User: The target is armadillo repeat-containing protein 2-like isoform X1 from Amphibalanus amphitrite, possibly just one domain: MLRKEHTECQIEVLRVFGNLTRWPAVREALADREDVSGDAPVVSRLVTLLDSDNRELVYTTVGVLINLMTDPGKRSDFNSFGGIDKLILVLEDFGYSDWQLAALVCKVLWNLAADTDDVGQVFSDQQADQLAVVLDEYLDDEVLFPESGLTAEEQQIAAMLRPLWEEFADVAASLLEKLDDSLESVASAAAATVPSESSKTA
The starting nanobody is: DVQLQASGGGSVQAGGSLRLSCVASQNLSDLRIIGWYRQVPGSQRERVALIYRSSIYYAGSVEGRFTISRDNAKNSIYLQMNNLKPEDSAVYYCRASNLKAYWGQGTQVTVSS

The predicted pose of the binder on its target:
Amino acid sequence: MLRKEHTECQIEVLRVFGNLTRWPAVREALADREDVSGDAPVVSRLVTLLDSDNRELVYTTVGVLINLMTDPGKRSDFNSFGGIDKLILVLEDFGYSDWQLAALVCKVLWNLAADTDDVGQVFSDQQADQLAVVLDEYLDDEVLFPESGLTAEEQQIAAMLRPLWEEFADVAASLLEKLDDSLESVASAAAATVPSESSKTA
Amino acid sequence: DVQLQASGGGSVQAGGSLRLSCVASQNLSDLRIIGWYRQVPGSQRERVALIYRSSIYYAGSVEGRFTISRDNAKNSIYLQMNNLKPEDSAVYYCRASNLKAYWGQGTQVTVSS
Repeated sequence: MLRKEHTECQIEVLRVFGNLTRWPAVREALADREDVSGDAPVVSRLVTLLDSDNRELVYTTVGVLINLMTDPGKRSDFNSFGGIDKLILVLEDFGYSDWQLAALVCKVLWNLAADTDDVGQVFSDQQADQLAVVLDEYLDDEVLFPESGLTAEEQQIAAMLRPLWEEFADVAASLLEKLDDSLESVASAAAATVPSESSKTA
Repeated sequence: DVQLQASGGGSVQAGGSLRLSCVASQNLSDLRIIGWYRQVPGSQRERVALIYRSSIYYAGSVEGRFTISRDNAKNSIYLQMNNLKPEDSAVYYCRASNLKAYWGQGTQVTVSS
């Protein structure tokens, strides 16, 4: 007997919930509520769902989070429950195989940092570095979509995936630029590196 | 277009050392993320050591044994590999990026038991 009915029901409830949370009035009504079954806020339950190995449940949960992270109070809750680390893991676990999910994860991450130019107010240094490296790797379209060396079947698959990757790349590039701009003052100070030996000996 | 030329690979006994070098055709200061990846046949390339701005990342399996460095005057990136283990055997690639990624041709490292 297949045991998919609970997960499919959760996915359908999350889709309805996600549609409702597009409305500001609904989001405001939810801001003061807690999950009575465990005293955990709704955001805490959503963070827990990010651990699922069911792609559709994770995808739907991330979709709900996009809407909720437009609310600064919900961002604070999400961060306190370790949500950022779980989003980075989702990106690493699913990214190459699911550019649609990767794009949604980047939208949540963008919304988390939407009201600040200083990403250090949102991401720890470790989180920012890990995210920047992952995004930089995923933006490498020459490795992902090489012009030659593919079989006809591989070329067909790449052609189907490229539009999805391009949607991801649009959001991911913006997010990576925001990460870089925030760290640029530190990099400028560090760019005062050891002078070349030829300049020292001249 | 940045050209990257990797060298310094070879065969070594476990516990030995190697130093990999990568020379870039353009100023390293114009590149955002620079470093080394490695690949065993049949697996994805994995990060080994990266310099991102002022931060340095090492894979957990190499931390304390490998040291990445750069010399902007020589447009060069280095990987000093000490206390090598058989599981370090791979093709090592240097990579550099600034909106577009560039890869070196790779250099083979083989560590015997």
Where do they meet?

Expert: On an acidic, largely helical surface. The nanobody's CDR2 lies over target Asp129, Ala132 and Val133. Its Arg32, Arg47 and Arg95 form salt bridges with target Asp180, Glu137 and Asp136, respectively. Numbering is sequential along each chain, not by an antibody scheme. All structures and binding effects here come from computation rather than measurement.

User: The first round edits the nanobody with Ile34Val + Tyr57Gln. Neither original residue touches the target steadily. What happens?

Expert: Predicted affinity is higher, so this becomes the working design. Val34 makes no steady contact, Gln57 only grazes target Gln130 and Val133, and the pose shifts. The contacts don't explain the gain.

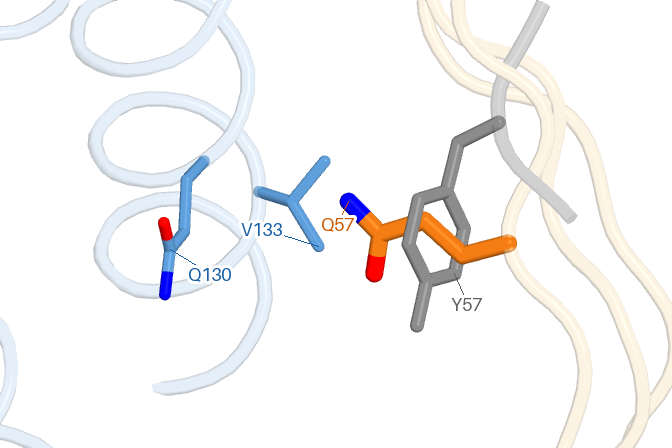
Tyr57Gln near target Gln130 and Val133, with the old side chain gray, the new one orange and target residues blue. Here and below, any dashes link polar atoms that lie close in one sampled model; some don't hold up in repeat predictions, and the text doesn't count them.

User: Binder Tyr52 rests on target Asp129, Ala132, Val133 and Leu183 and hydrogen-bonds to Asp180. What about Tyr52Glu?

Expert: It is predicted to be very harmful and is dropped. No reliable pose emerges. A carboxylate probably suits neither the nonpolar patch nor the surrounding aspartates.

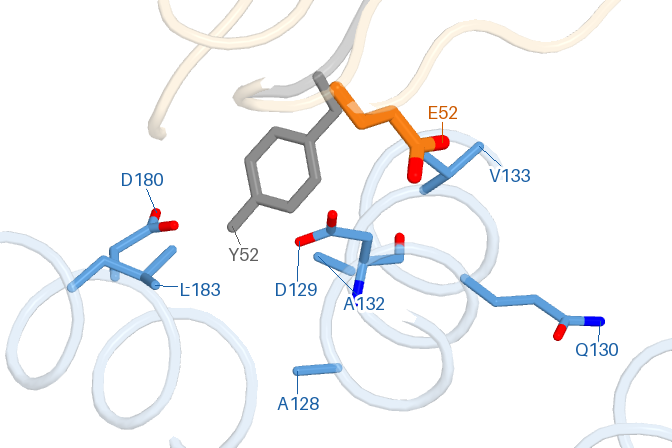
Tyr52Glu with target Asp129, Ala132, Val133 and Asp180.

User: And Tyr52Leu, replacing that same ring?

Expert: That is computed to be strongly favorable and joins the working design. Leu52 sits against target Asp129 and Val133, while binder Ile33 reaches Ala132 and Ser54 reaches Asp125. The smaller hydrophobic side chain may let the loop settle better, outweighing the lost hydrogen bond.

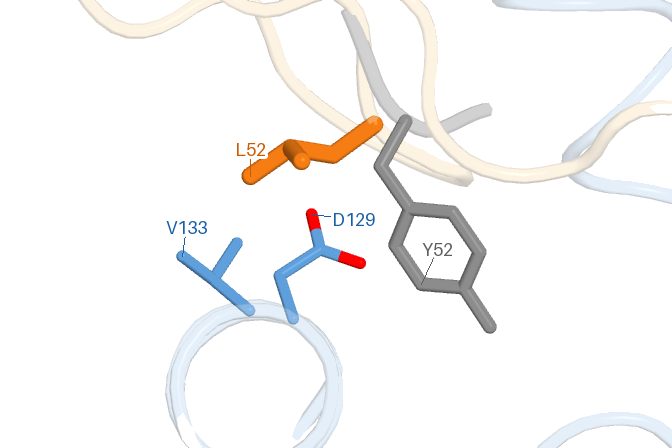
Tyr52Leu with target Asp129 and Val133.

User: Next is Ser55Arg + Arg95Asn. Ser55 hydrogen-bonds to target Asp129 through side chain and backbone. Arg95, in CDR3, forms salt bridges with Asp136 and Asp140.

Expert: Predicted affinity is much lower, and both are discarded. The complex cannot be placed with confidence. Asparagine lacks the charge for those bridges, and arginine may crowd the serine's spot, but either edit could be responsible.

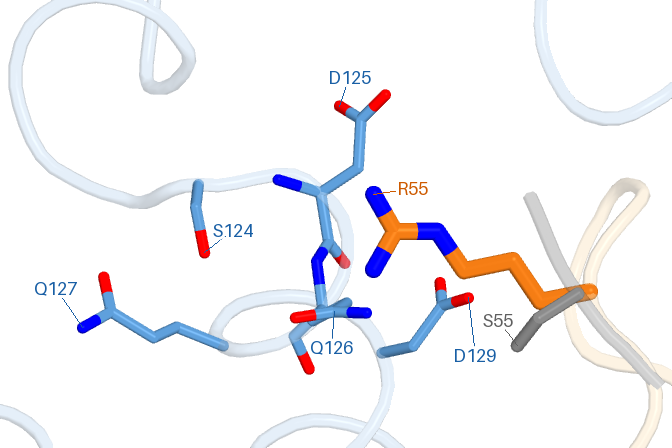
Ser55Arg with target Asp125, Gln126 and Asp129.

User: What about Leu50Asn + Leu99Ile? Leu50 contacts target Val133, and Leu99 contacts Leu176 and Glu177.

Expert: The pair is computed to be highly unfavorable, so the leucines stay. Asn50 only brushes Val133, and Ile99 keeps Glu177 but loses Leu176. Thinner hydrophobic contact at either place may be the cost.

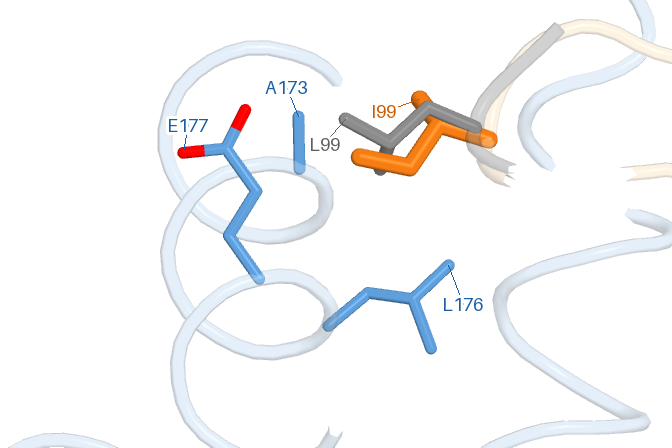
Leu99Ile with target Ala173, Leu176 and Glu177.

User: Now Arg32Gln + Tyr58Arg. Arg32, in CDR1, pairs with target Asp180, while Tyr58 has no steady partner.

Expert: These are predicted to be very harmful and are set aside. The nanobody adopts a different pose, with Gln32 against target Ala173, Ser174 and Glu177, and Arg58 just reaching Glu147. The lost salt bridge may have anchored the orientation, though Arg58 could also contribute.

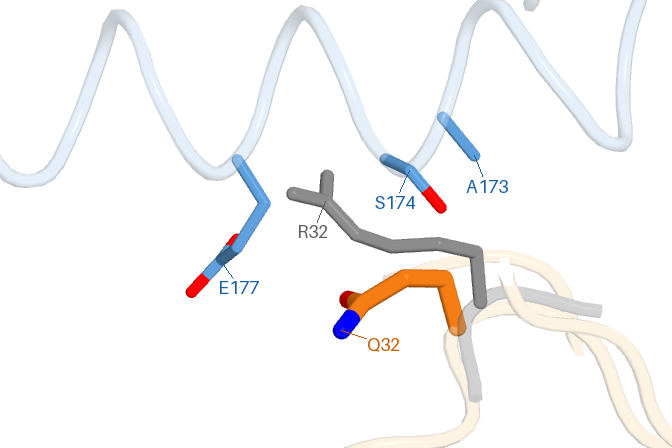
Arg32Gln with target Ala173, Ser174 and Glu177.

User: How does Leu50Gly + Tyr58Phe fare? Of the two old residues, only Leu50 holds a contact, with target Val133.

Expert: Predicted affinity falls sharply, and neither is kept. Both new residues lack steady contacts, and binder Tyr37 loses its hydrogen bond to Glu137. As with Asn50, uncovering Val133 is a plausible cause, though neither round changes position 50 alone.

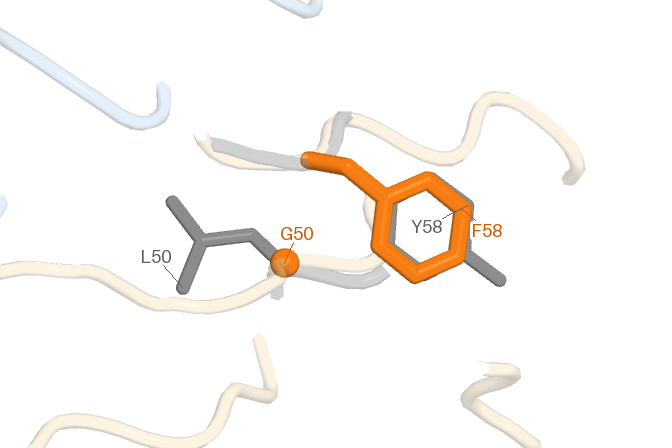
Leu50Gly + Tyr58Phe, with no target residue close enough to draw.

User: Then Ser55Tyr + Tyr58Asn, changing the serine bonded to target Asp129 and the tyrosine without a partner?

Expert: It is computed to be strongly unfavorable, leaving the working design unchanged. Tyr55 lies on Asp129, Gln130 and Val133 without the serine's hydrogen bonds, and Asn58 finds no lasting contact. The added bulk probably cannot make up for those bonds.

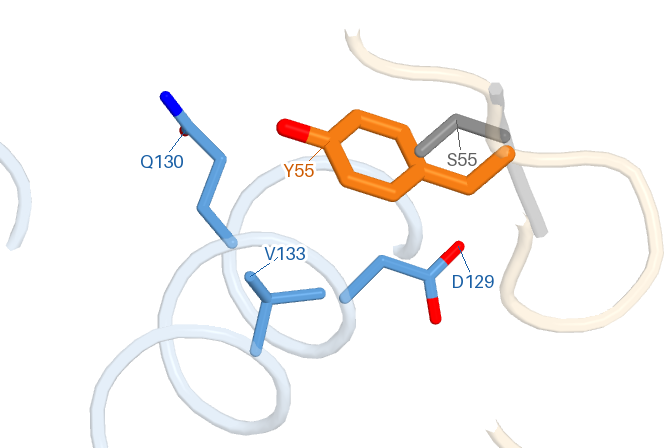
Ser55Tyr with target Asp129, Gln130 and Val133.

User: Leu52 rests on target Asp129 and Val133. What does Leu52Arg do?

Expert: It is predicted to be very harmful, so leucine remains. There is no dependable pose to inspect. Despite the nearby acid, this spot seems to need nonpolar contact, since both charges fare poorly.

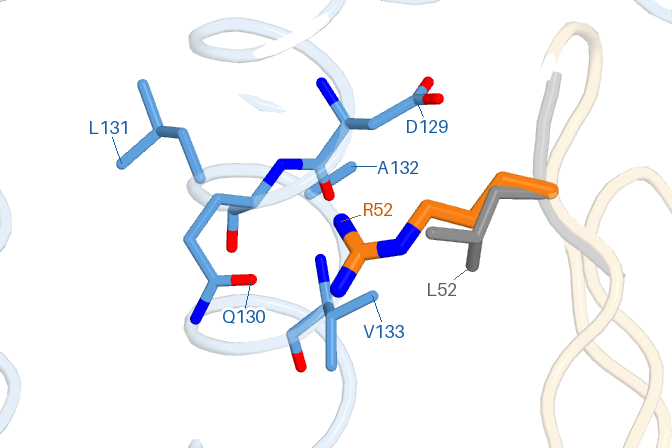
Leu52Arg with target Asp129, Ala132 and Val133.

User: And Leu52Val, against the same two target residues?

Expert: Predicted affinity is far lower, and the edit is dropped. The pose is again uncertain. Hydrophobicity alone appears insufficient: valine is shorter and branches nearer the backbone, so it may not fill leucine's space.

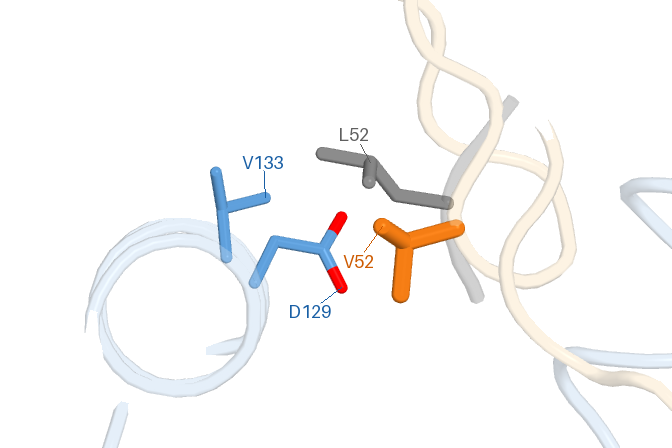
Leu52Val with target Asp129 and Val133.

User: What about Leu52Val + Ile56Thr, also changing an isoleucine with no steady target contact?

Expert: This too is computed to be highly unfavorable and is not kept. In a shifted pose, Val52 meets target Leu139 instead of Asp129 and Val133, and Thr56 has no steady partner. Given the previous round, valine is the likely cause.

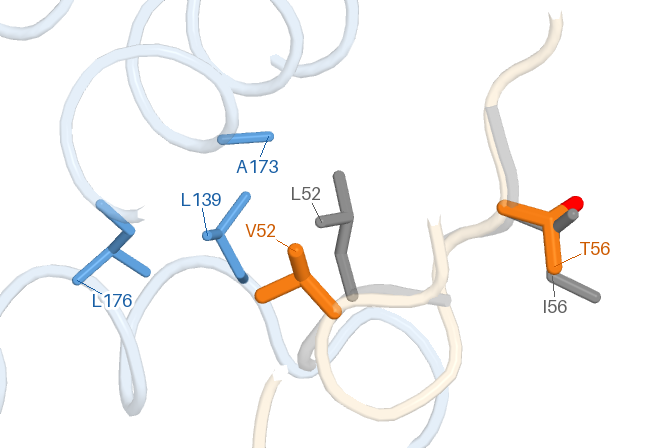
Leu52Val + Ile56Thr with target Leu139, Ala173 and Leu176.

User: Next is Arg53Lys + Ser54Tyr. Arg53 only skims target Asp129, Leu179, Asp180, Ser182 and Val186. Ser54 touches Asp125 and hydrogen-bonds to Asp129.

Expert: Together they are predicted to be helpful, and both enter the working design. Lys53 hydrogen-bonds to the backbone of target Leu179. Tyr54 lies across Asp125, Ala128 and Asp129, and both new residues bond to Asp129 through their backbones. Either the added bonding or the ring's broad contact could explain the gain.

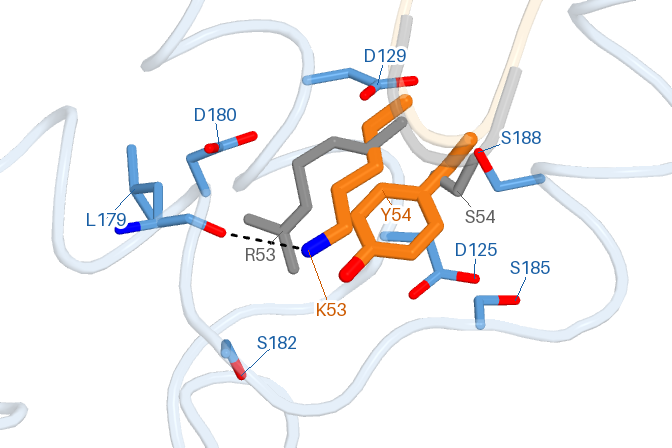
Arg53Lys + Ser54Tyr with target Asp125, Asp129, Leu179 and Asp180.

User: What does Tyr54Val do, replacing the ring on target Asp125, Ala128 and Asp129?

Expert: Predicted affinity drops steeply, so tyrosine stays. Val54 keeps the Asp125 contact and the backbone bond to Asp129 but loses Ala128, and Lys53 lets go of Leu179. The ring probably covers more of the helix and helps position its neighbor.

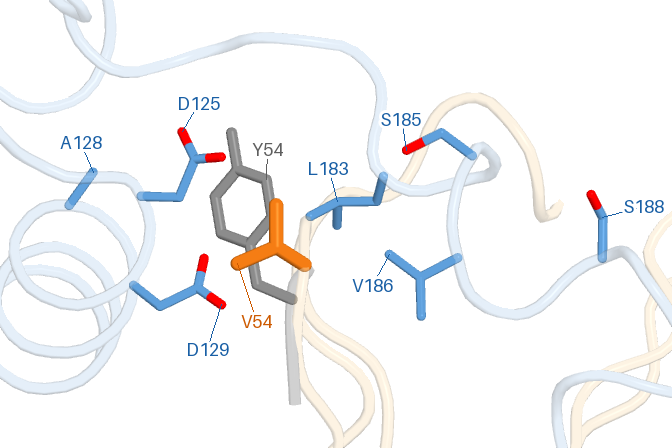
Tyr54Val with target Asp125, Ala128 and Asp129.

User: And Tyr54Phe + Ile56Val, changing that tyrosine and the isoleucine with no steady contact?

Expert: The pair is predicted to be harmless, but with no real gain it is not adopted. Phe54 lies on target Asp125, Asp129 and Leu183 and retains the backbone bond, while Val56 stays clear. The ring seems to matter more than its hydroxyl.

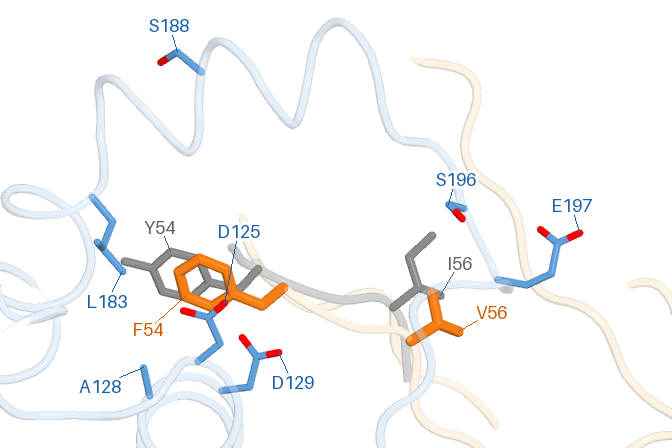
Tyr54Phe + Ile56Val with target Asp125, Ala128, Asp129 and Leu183.

User: How about Ser55Tyr + Leu99His? Ser55 still bonds to target Asp129, and Leu99 now rests on Ala173, Leu176 and Glu177.

Expert: These are computed to be very unfavorable, and both are left out. Tyr55 has no steady contact, His99 merely grazes Asp180, and Lys53 loses its bond to Leu179. Two footholds disappear at once, and either loss could account for the result.

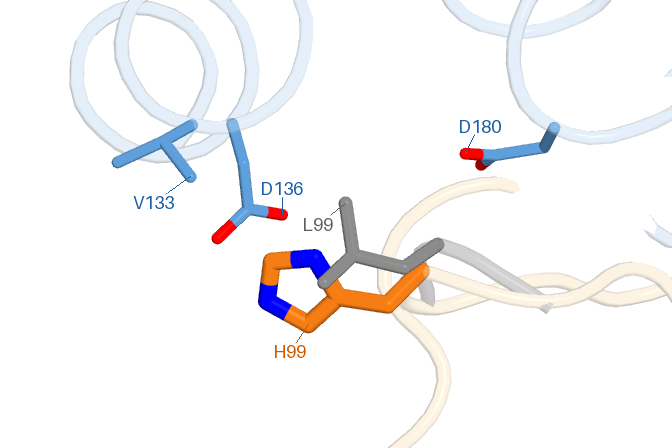
Leu99His with target Val133, Asp136 and Asp180.

User: What about restoring two starting residues with Leu52Tyr + Lys53Arg? Leu52 contacts target Asp129 and Val133, and Lys53 bonds to Asp129 and Leu179.

Expert: Predicted affinity is much lower, so the working design stands. Tyr52 regains its hydrogen bond to Asp180 and Arg53 forms a salt bridge with Asp129, but Tyr54 slips off Asp125 and Ala128. The bulkier Tyr52 may displace the loop, consistent with the earlier gain from leucine alone, though Arg53 may share the blame.

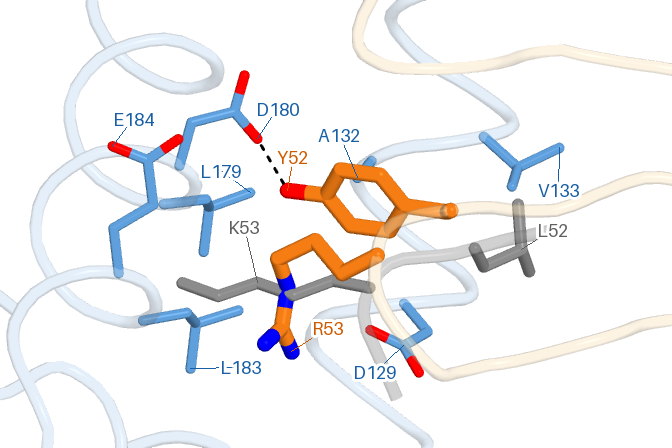
Leu52Tyr + Lys53Arg with target Asp129, Ala132, Val133, Leu179 and Asp180.

User: Which design comes out best overall?

Expert: The one carrying Ile34Val + Tyr52Leu + Arg53Lys + Ser54Tyr + Tyr57Gln. Its predicted affinity is far higher than the start's, and its interface is modelled with confidence. Its sequence is: DVQLQASGGGSVQAGGSLRLSCVASQNLSDLRIVGWYRQVPGSQRERVALILKYSIQYAGSVEGRFTISRDNAKNSIYLQMNNLKPEDSAVYYCRASNLKAYWGQGTQVTVSS

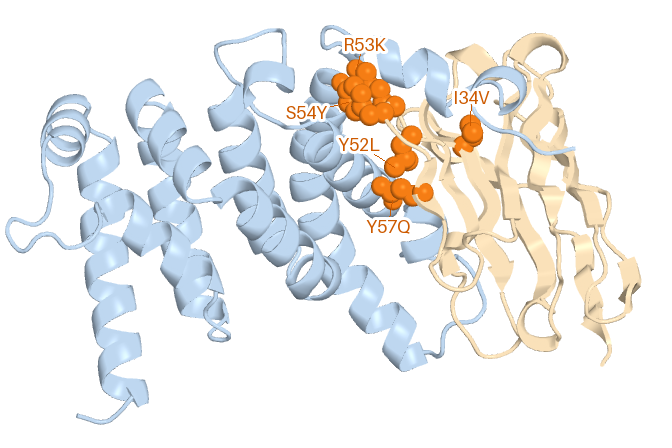
The whole final complex, with the target pale blue, the binder pale orange and side chains that differ from the start as orange spheres.

User: So what does this target want from a binder?

Expert: The predictions favor a CDR2 fitted closely around target Asp129 and Val133. The clearest preferences are leucine at binder position 52 and an aromatic ring at 54. Beside them, Lys53 bonds to Leu179, the small Ser55 bonds to Asp129, and Leu50 covers Val133. Leu99 adds hydrophobic contact at Ala173 and Leu176.

Around these, binder arginines meet target acids: Arg32 with Asp180, Arg47 with Glu137, and Arg95 with Asp136 and Asp140. Tyr37, Ser97 and Trp103 add hydrogen bonds. The evidence for 32, 50, 53, 55, 95 and 99 comes only from paired edits, and 37, 47, 97 and 103 are untested.

The predictions argue against charge, valine or tyrosine at 52, and valine at 54. More tentatively, they discourage bulk at 55, replacing Leu50 or Leu99, and removing the charge at 32 or 95.